Interviewer: Which surface does this antibody Fv cover on its target, a DUF86 domain-containing protein from Verrucomicrobiota?

The target sequence: MKTEAKQRLLDALEACRAVEQFAQGKDFTAYQADEMLRAAVERKLEVIGEAFTKLADAEPELAERFPDFRKIVGLRNRIIHGYDTVDDEIIWDVVENKLPALRRQVEKFLK

The starting heavy chain (HC) and light chain (LC): VH: QVQLVQSGAEVKKPGASVKVSCKASGYDILWNRMHWVRQAPGQGLEWMGYIFIILNKTEYNQKFKDRVTMTRDTSTSTVYMELSSLRSEDTAVYYCARGLTYYNPFDYWGQGTLVTVSS VL: DVVMTQSPLSLPVTLGQPASISCRSSQSLLAPNGITALHWFQQRPGQSPRRLIYKASNRDSGVPDRFSGSGSGTDFTLKISRVEAEDVGVYYCSQSVQNPLTFGGGTKVEIK

In silico complex, binder last:
Amino acid sequence: MKTEAKQRLLDALEACRAVEQFAQGKDFTAYQADEMLRAAVERKLEVIGEAFTKLADAEPELAERFPDFRKIVGLRNRIIHGYDTVDDEIIWDVVENKLPALRRQVEKFLK
Amino acid sequence: QVQLVQSGAEVKKPGASVKVSCKASGYDILWNRMHWVRQAPGQGLEWMGYIFIILNKTEYNQKFKDRVTMTRDTSTSTVYMELSSLRSEDTAVYYCARGLTYYNPFDYWGQGTLVTVSS
Amino acid sequence: DVVMTQSPLSLPVTLGQPASISCRSSQSLLAPNGITALHWFQQRPGQSPRRLIYKASNRDSGVPDRFSGSGSGTDFTLKISRVEAEDVGVYYCSQSVQNPLTFGGGTKVEIK
Repeated sequence: MKTEAKQRLLDALEACRAVEQFAQGKDFTAYQADEMLRAAVERKLEVIGEAFTKLADAEPELAERFPDFRKIVGLRNRIIHGYDTVDDEIIWDVVENKLPALRRQVEKFLK
Repeated sequence: QVQLVQSGAEVKKPGASVKVSCKASGYDILWNRMHWVRQAPGQGLEWMGYIFIILNKTEYNQKFKDRVTMTRDTSTSTVYMELSSLRSEDTAVYYCARGLTYYNPFDYWGQGTLVTVSS
Repeated sequence: DVVMTQSPLSLPVTLGQPASISCRSSQSLLAPNGITALHWFQQRPGQSPRRLIYKASNRDSGVPDRFSGSGSGTDFTLKISRVEAEDVGVYYCSQSVQNPLTFGGGTKVEIK
């Protein structure tokens, strides 16, 4: 594994952990009501998606070992196009149902 | 150039079912909802429900929940609304309309599909 | 259900003069994220509805600037600063704060 690829996975891992910390103890209603939380989560999803974009560019076979990465990159691409284009329900589904598994996969791989 | 093109007019008898299609172009339907809204002759607008395509999640107006089914075919960028056990009061123009986000609905509308239910 | 009440039901107008349509909701349309989920639509004779205003006051692309929306909470207004012949049709307000999404009964605008 190249040094660049390891750094991209570390960047993604740190961002996944941050999202889990930000969302701890919160539900979708609380997420919707908290503009600062929404902004922080969106920013970290951008970081995760950028990390996997760069990982796929550098080591495409390695990126394919993370089966959800294309959907995460797709979500990041919609977030960066910004204004009123991403439904909060999609973001919250990713936070609850995708990121914990992704974080564990990255942790295992980096061992 | 978002465009929603619906299937053609239908004439049905009471008790039958109708399935109306809505083909989207000019955007990726995966990330949005598609709503269905109907309008009886000379009447106002009545929301029937939506399908949230990426989640394959539906929400129906309780009035229709036992008779309406909304589905999607992402490979053809098409959504469907099926209304069963038709009655004469179901005679209406049926519209599909895009929901950009949950609180931003109905930004583009299909041309409408007239469904006539008569004996 | 959130009841949407429009007034007037019929609004005859003189070309070039202002027009105002009222919409009241039976409860607040303020969503948890601070958005006011109230929208305005125009339906010209024989056509599909067209959204004019979303989230109370945001004009959709391609909508003339003579159309404006205002209001908050439960009371909302659509204004046309100078009515043109092409503005004939039925106008609807709609809420999307909760299921079922509901529409007002409509206001028919016609030239006198």

Designer: It covers an acidic stretch from the D84–D87 loop through helical E89 and D93, plus a neighbouring patch formed by G74, L75, R78 and I90. Numbering is sequential along each chain; binder residues carry HC or LC, and the rest are the target's. All structures and binding effects here are model predictions, so experiments might disagree.

Interviewer: Would HC L to V at position 55, with Y to R at 102, be a step backward?

Designer: No, a predicted step forward, and this mutant becomes the parent sequence. HC V55 trades contact with E89 for I90, keeping D93. HC R102 retains the backbone hydrogen bond to D87, and its positive charge plausibly suits the acidic surroundings.

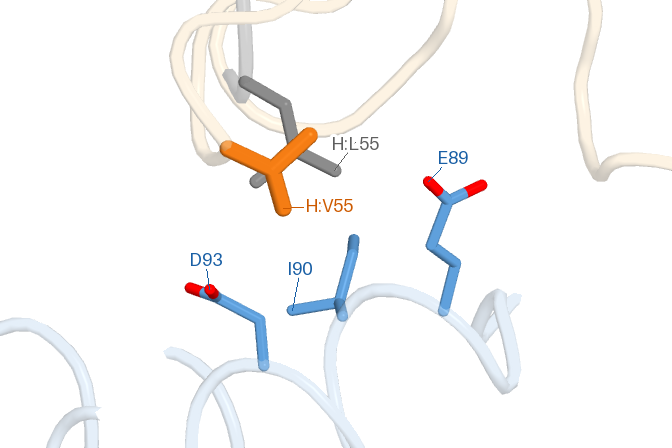
HC L to V at position 55 near E89, I90 and D93, with the old side chain gray, the new orange and target residues blue. Here and below, any dashes link polar atoms that lie close in one sampled model; the text goes by what most predictions agree on, which may be fewer bonds.

Interviewer: Do HC F to L at position 52, V to L at 55 and F to L at 106 improve recognition?

Designer: Yes, predicted recognition improves, making this the parent sequence. HC L52 keeps E89 and I90 but leaves D87, HC L55 touches only D93, and HC position 106 has no stable contact either way. These contacts don't explain the gain.

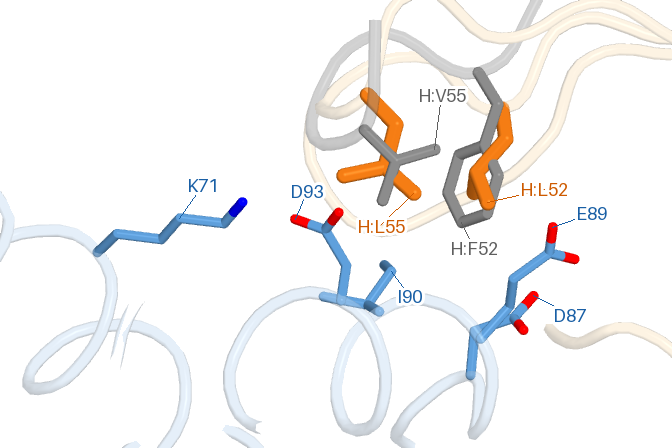
HC F to L at position 52 and V to L at 55, near D87, E89, I90 and D93.

Interviewer: With HC R to Y at position 33 and L to H at 52, does the mutant hold on more tightly?

Designer: Seemingly not; its predicted grip loosens. Both new residues hydrogen-bond to D87, but HC R33's salt bridges to D87 and E89 vanish, as does one between HC R102 and E89. Neutral partners may be poor replacements beside these carboxylates.

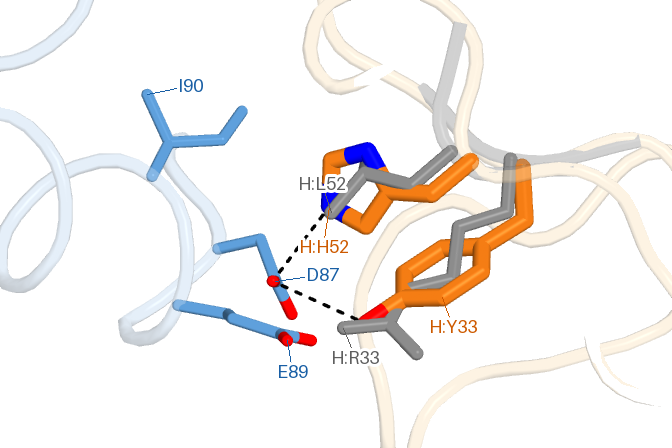
HC R to Y at position 33 and L to H at 52, near D87, E89 and I90.

Interviewer: Would HC T to I at position 58, with T to N at 101, set the binder back?

Designer: No, the prediction is more like standing still, so the parent sequence stays. HC position 58 remains off the interface. HC N101 exchanges packing against T85 and V86 for hydrogen bonds to D84, while HC R102 loses its D87 bond, perhaps an even trade.

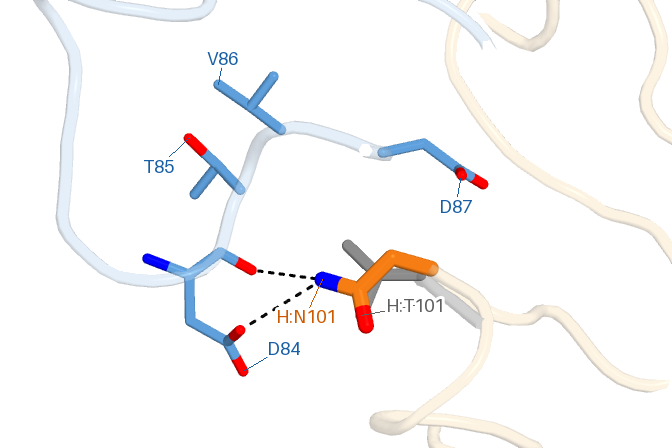
HC T to N at position 101 beside D84, T85, V86 and D87.

Interviewer: Do HC W to Y at position 31 and LC K to F at 55 confer better recognition?

Designer: No, predicted recognition worsens. Tryptophan spans G74, L75, R78 and I90, whereas the smaller tyrosine misses the hydrophobic L75 and I90. LC K55's salt bridge to D84 and HC R102's bond to D87 also go, so the cause may be shared.

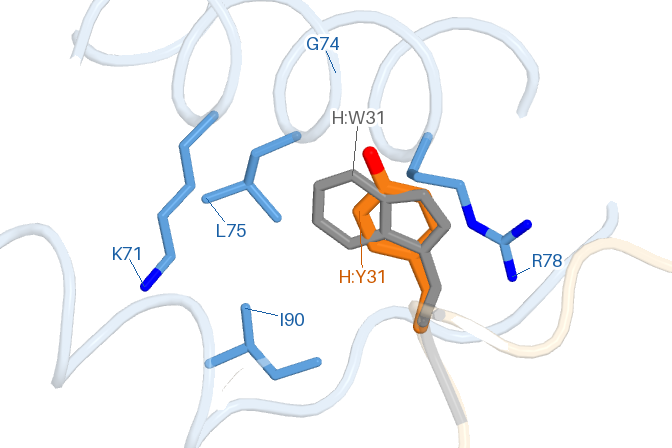
HC W to Y at position 31 near G74, L75, R78 and I90.

Interviewer: Is the hold tighter with LC P to I at position 32 and K to H at 55?

Designer: Seemingly not; the modelled grip stays similar, and neither substitution is kept. LC I32 touches A33 as well as Q32, while the D84 salt bridge and HC Y103's hydrogen bond to Q32 disappear. That bridge may be dispensable, or the added packing compensates.

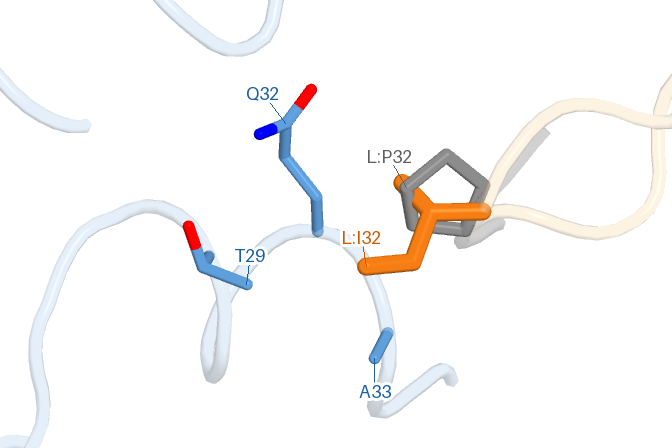
LC P to I at position 32 near T29, Q32 and A33.

Interviewer: Would HC Y to F at position 50, with L to T at 55, be a step backward?

Designer: Yes, predicted binding worsens sharply. HC T55 still touches D93, but HC F50 loses tyrosine's glancing contact with E89, and HC R102's D87 bond breaks. HC E59 now lies near E89, suggesting repulsion between the acids.

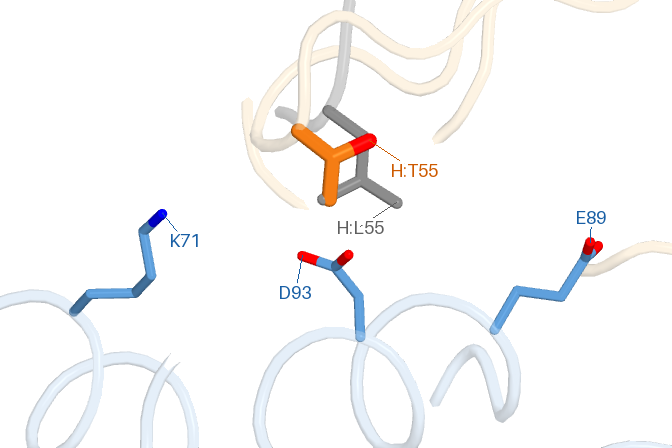
HC L to T at position 55 near K71, E89 and D93.

Interviewer: Do HC L to D at position 52 and LC I to L at 35 improve recognition?

Designer: No, predicted recognition is far worse. LC L35 gains contact with Y83 and D84, but HC position 52 stops packing against E89 and I90 and places a negative charge beside D87, probably a costly exchange.

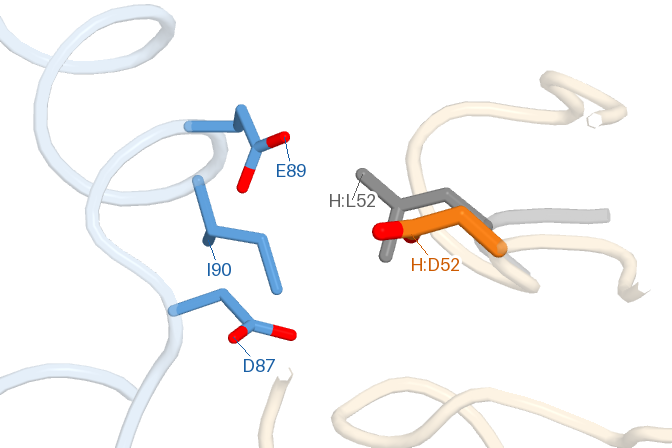
HC L to D at position 52 near D87, E89 and I90.

Interviewer: Do HC W to Y at position 31, T to N at 101 and Y to S at 103 tighten the hold?

Designer: Seemingly not; the computed grip loosens greatly. HC Y31 again misses L75 and I90, and the short HC S103 loses the bond to Q32. HC N101 bonds to the backbone of D84 and V86, apparently too little compensation.

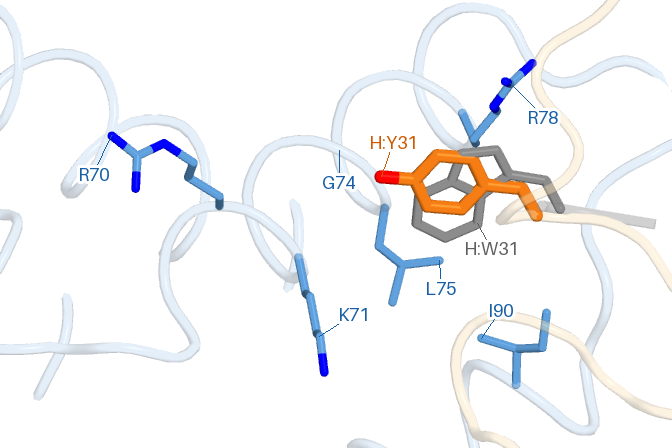
HC W to Y at position 31 beside G74, L75, R78 and I90.

Interviewer: Would HC W to M at position 31, with L to G at 52, be a setback?

Designer: Yes, a large predicted one. Methionine keeps L75, R78 and I90 but loses G74. Glycine has no side chain to cover E89 and I90, and may make the loop floppier. HC R102's bridge to E89 also disappears.

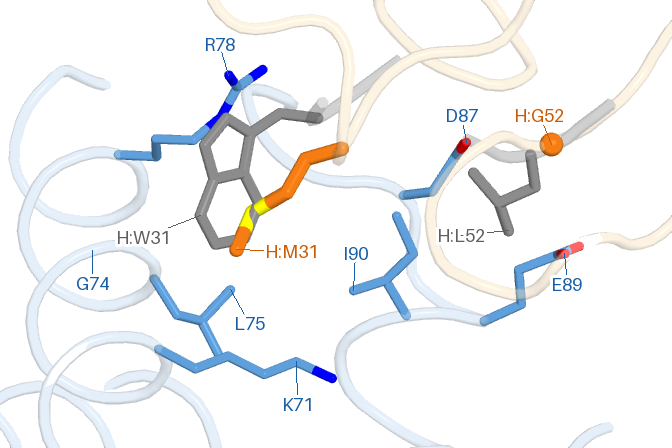
HC W to M at position 31 and L to G at 52, near G74, L75, E89 and I90.

Interviewer: Is recognition better with HC L to D at position 52 and L to I at 55?

Designer: No, it is predicted to be much worse. HC I55 preserves the D93 contact, but HC D52 sits near both D87 and E89. Both aspartate mutants fare badly, which points toward charge repulsion and lost packing.

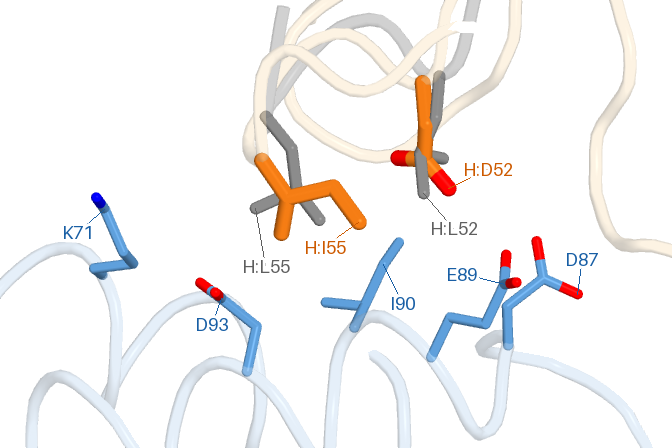
HC L to D at position 52 and L to I at 55, near D87, E89, I90 and D93.

Interviewer: With HC L to Y at position 100 and R to Q at 102, is the target held more tightly?

Designer: Seemingly yes, by prediction, and this becomes the parent sequence. HC Y100 rests against T85, where leucine made no stable contact. HC Q102 gives up the E89 salt bridge, keeps the backbone bond to D87 and adds a hydrogen bond to Q32. Positive charge there looks optional, though neither substitution can take sole credit.

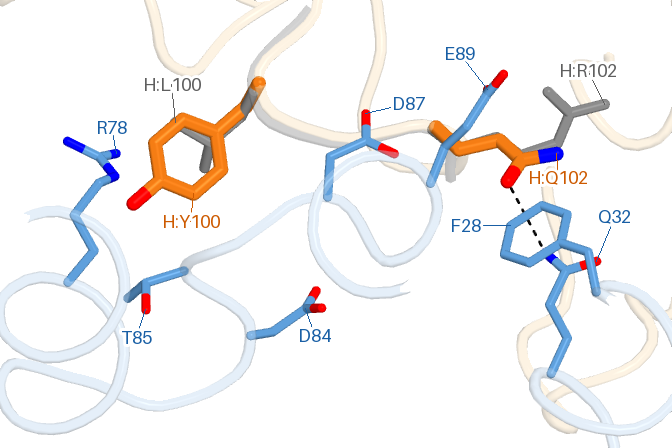
HC L to Y at position 100 and R to Q at 102, near Q32, T85, D87 and E89.

Interviewer: Would HC K to N at position 57, with LC N to Y at 33, be a step backward?

Designer: Yes, predicted binding falls steeply. LC Y33 turns fleeting contacts into packing against R38 and a hydrogen bond to D88. However, HC N57 offers E89 only a hydrogen bond in place of lysine's salt bridge, and HC Q102 loses both its bonds, which may outweigh that gain.

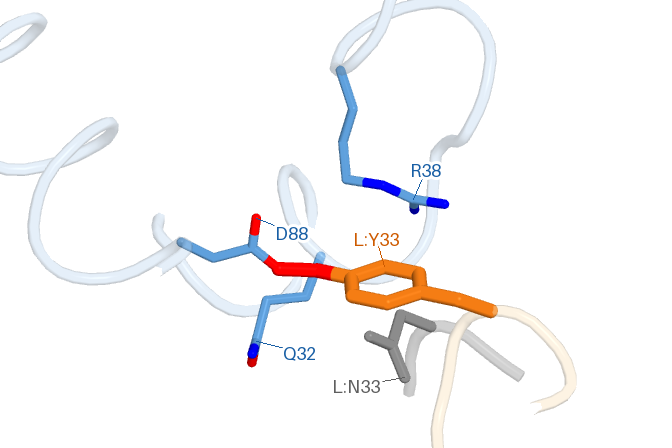
LC N to Y at position 33 near Q32, R38 and D88.

Interviewer: Do HC Y to H at position 50, HC L to I at 55 and LC N to Y at 33 improve recognition?

Designer: No, modelled recognition worsens. LC Y33 now bonds to R38 and E42, and HC I55 keeps D93, but HC H50 no longer brushes E89 and HC Q102 loses Q32. The contacts offer no clear cause.

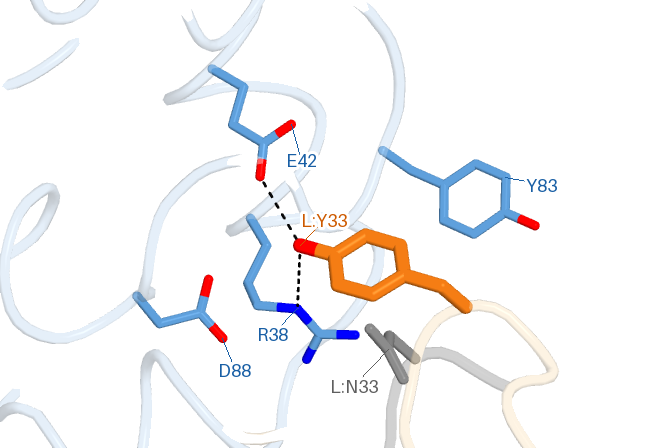
LC N to Y at position 33 near R38, E42, Y83 and D88, with the old binder overlaid on the new pose.

Interviewer: Do HC L to S at position 52 and Y to L at 103 give a firmer hold?

Designer: Seemingly not; the predicted grip is far looser. Small, polar serine only grazes E89 and I90, and leucine lacks the hydroxyl to bond with Q32. HC Q102's bonds go too, suggesting its loop is unsettled.

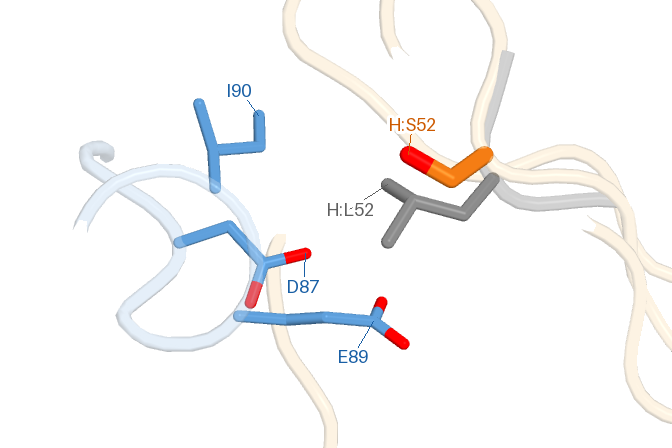
HC L to S at position 52 near D87, E89 and I90.

Interviewer: Would HC W to Y at position 31, with L to F at 52, set binding back?

Designer: Yes, substantially in the prediction. HC F52 regains D87, but HC Y31 misses G74 and L75, and HC T101 leaves D87. Every tyrosine mutant at HC position 31 loses L75, a plausible weakness.

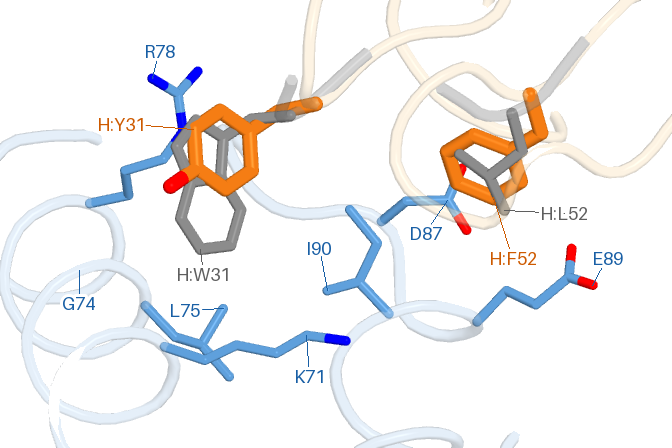
HC W to Y at position 31 and L to F at 52, near G74, L75, D87 and I90.

Interviewer: Do HC W to S at position 31, HC Q to S at 102 and LC N to Q at 33 confer improved recognition?

Designer: No, predicted recognition drops heavily. HC S31 hydrogen-bonds to R78 but abandons tryptophan's packing, and HC S102 keeps D87 while losing Q32. LC Q33's firmer contacts with R38 and D88 apparently cannot compensate.

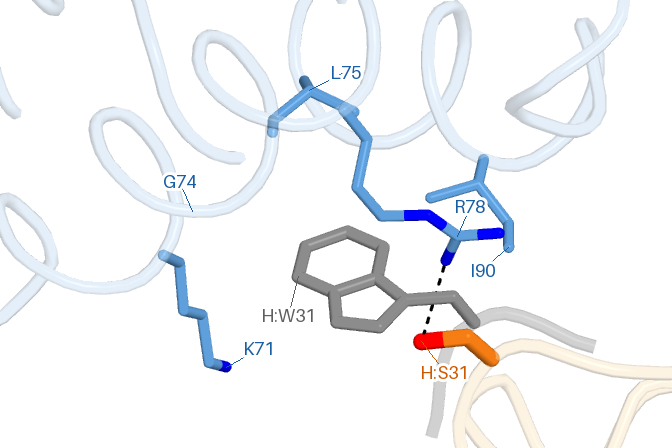
HC W to S at position 31 near G74, L75, R78 and I90.

Interviewer: Which design comes out best?

Designer: The parent sequence carrying HC L52, Y100, Q102 and L106, with HC position 55 back at leucine. Its predicted binding is far better than at the start, and the interface is modelled confidently.

Its sequence: VH: QVQLVQSGAEVKKPGASVKVSCKASGYDILWNRMHWVRQAPGQGLEWMGYILIILNKTEYNQKFKDRVTMTRDTSTSTVYMELSSLRSEDTAVYYCARGYTQYNPLDYWGQGTLVTVSS VL: DVVMTQSPLSLPVTLGQPASISCRSSQSLLAPNGITALHWFQQRPGQSPRRLIYKASNRDSGVPDRFSGSGSGTDFTLKISRVEAEDVGVYYCSQSVQNPLTFGGGTKVEIK

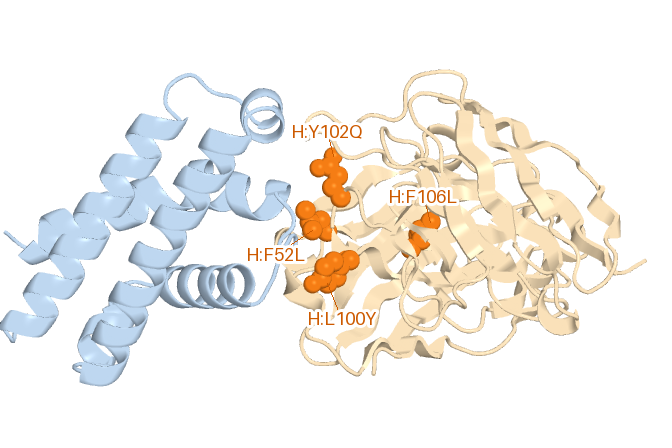
The final complex, target pale blue and binder pale orange, with side chains that differ from the start as orange spheres.

Interviewer: What does this target want from a binder?

Designer: The predictions favor a broad tryptophan at HC position 31 over G74, L75, R78 and I90, with hydrophobic HC L52 and I54 also covering I90. They favor positive HC R33 against D87 and E89, and HC K57 against E89. HC Y100 supplies a ring against T85, while HC Q102 and Y103 offer hydrogen bonds to Q32. They disfavor shrinking HC W31 or L52, neutralizing HC R33 or K57, and bringing acids near D87 and E89. Because substitutions come in groups, each preference remains an inference.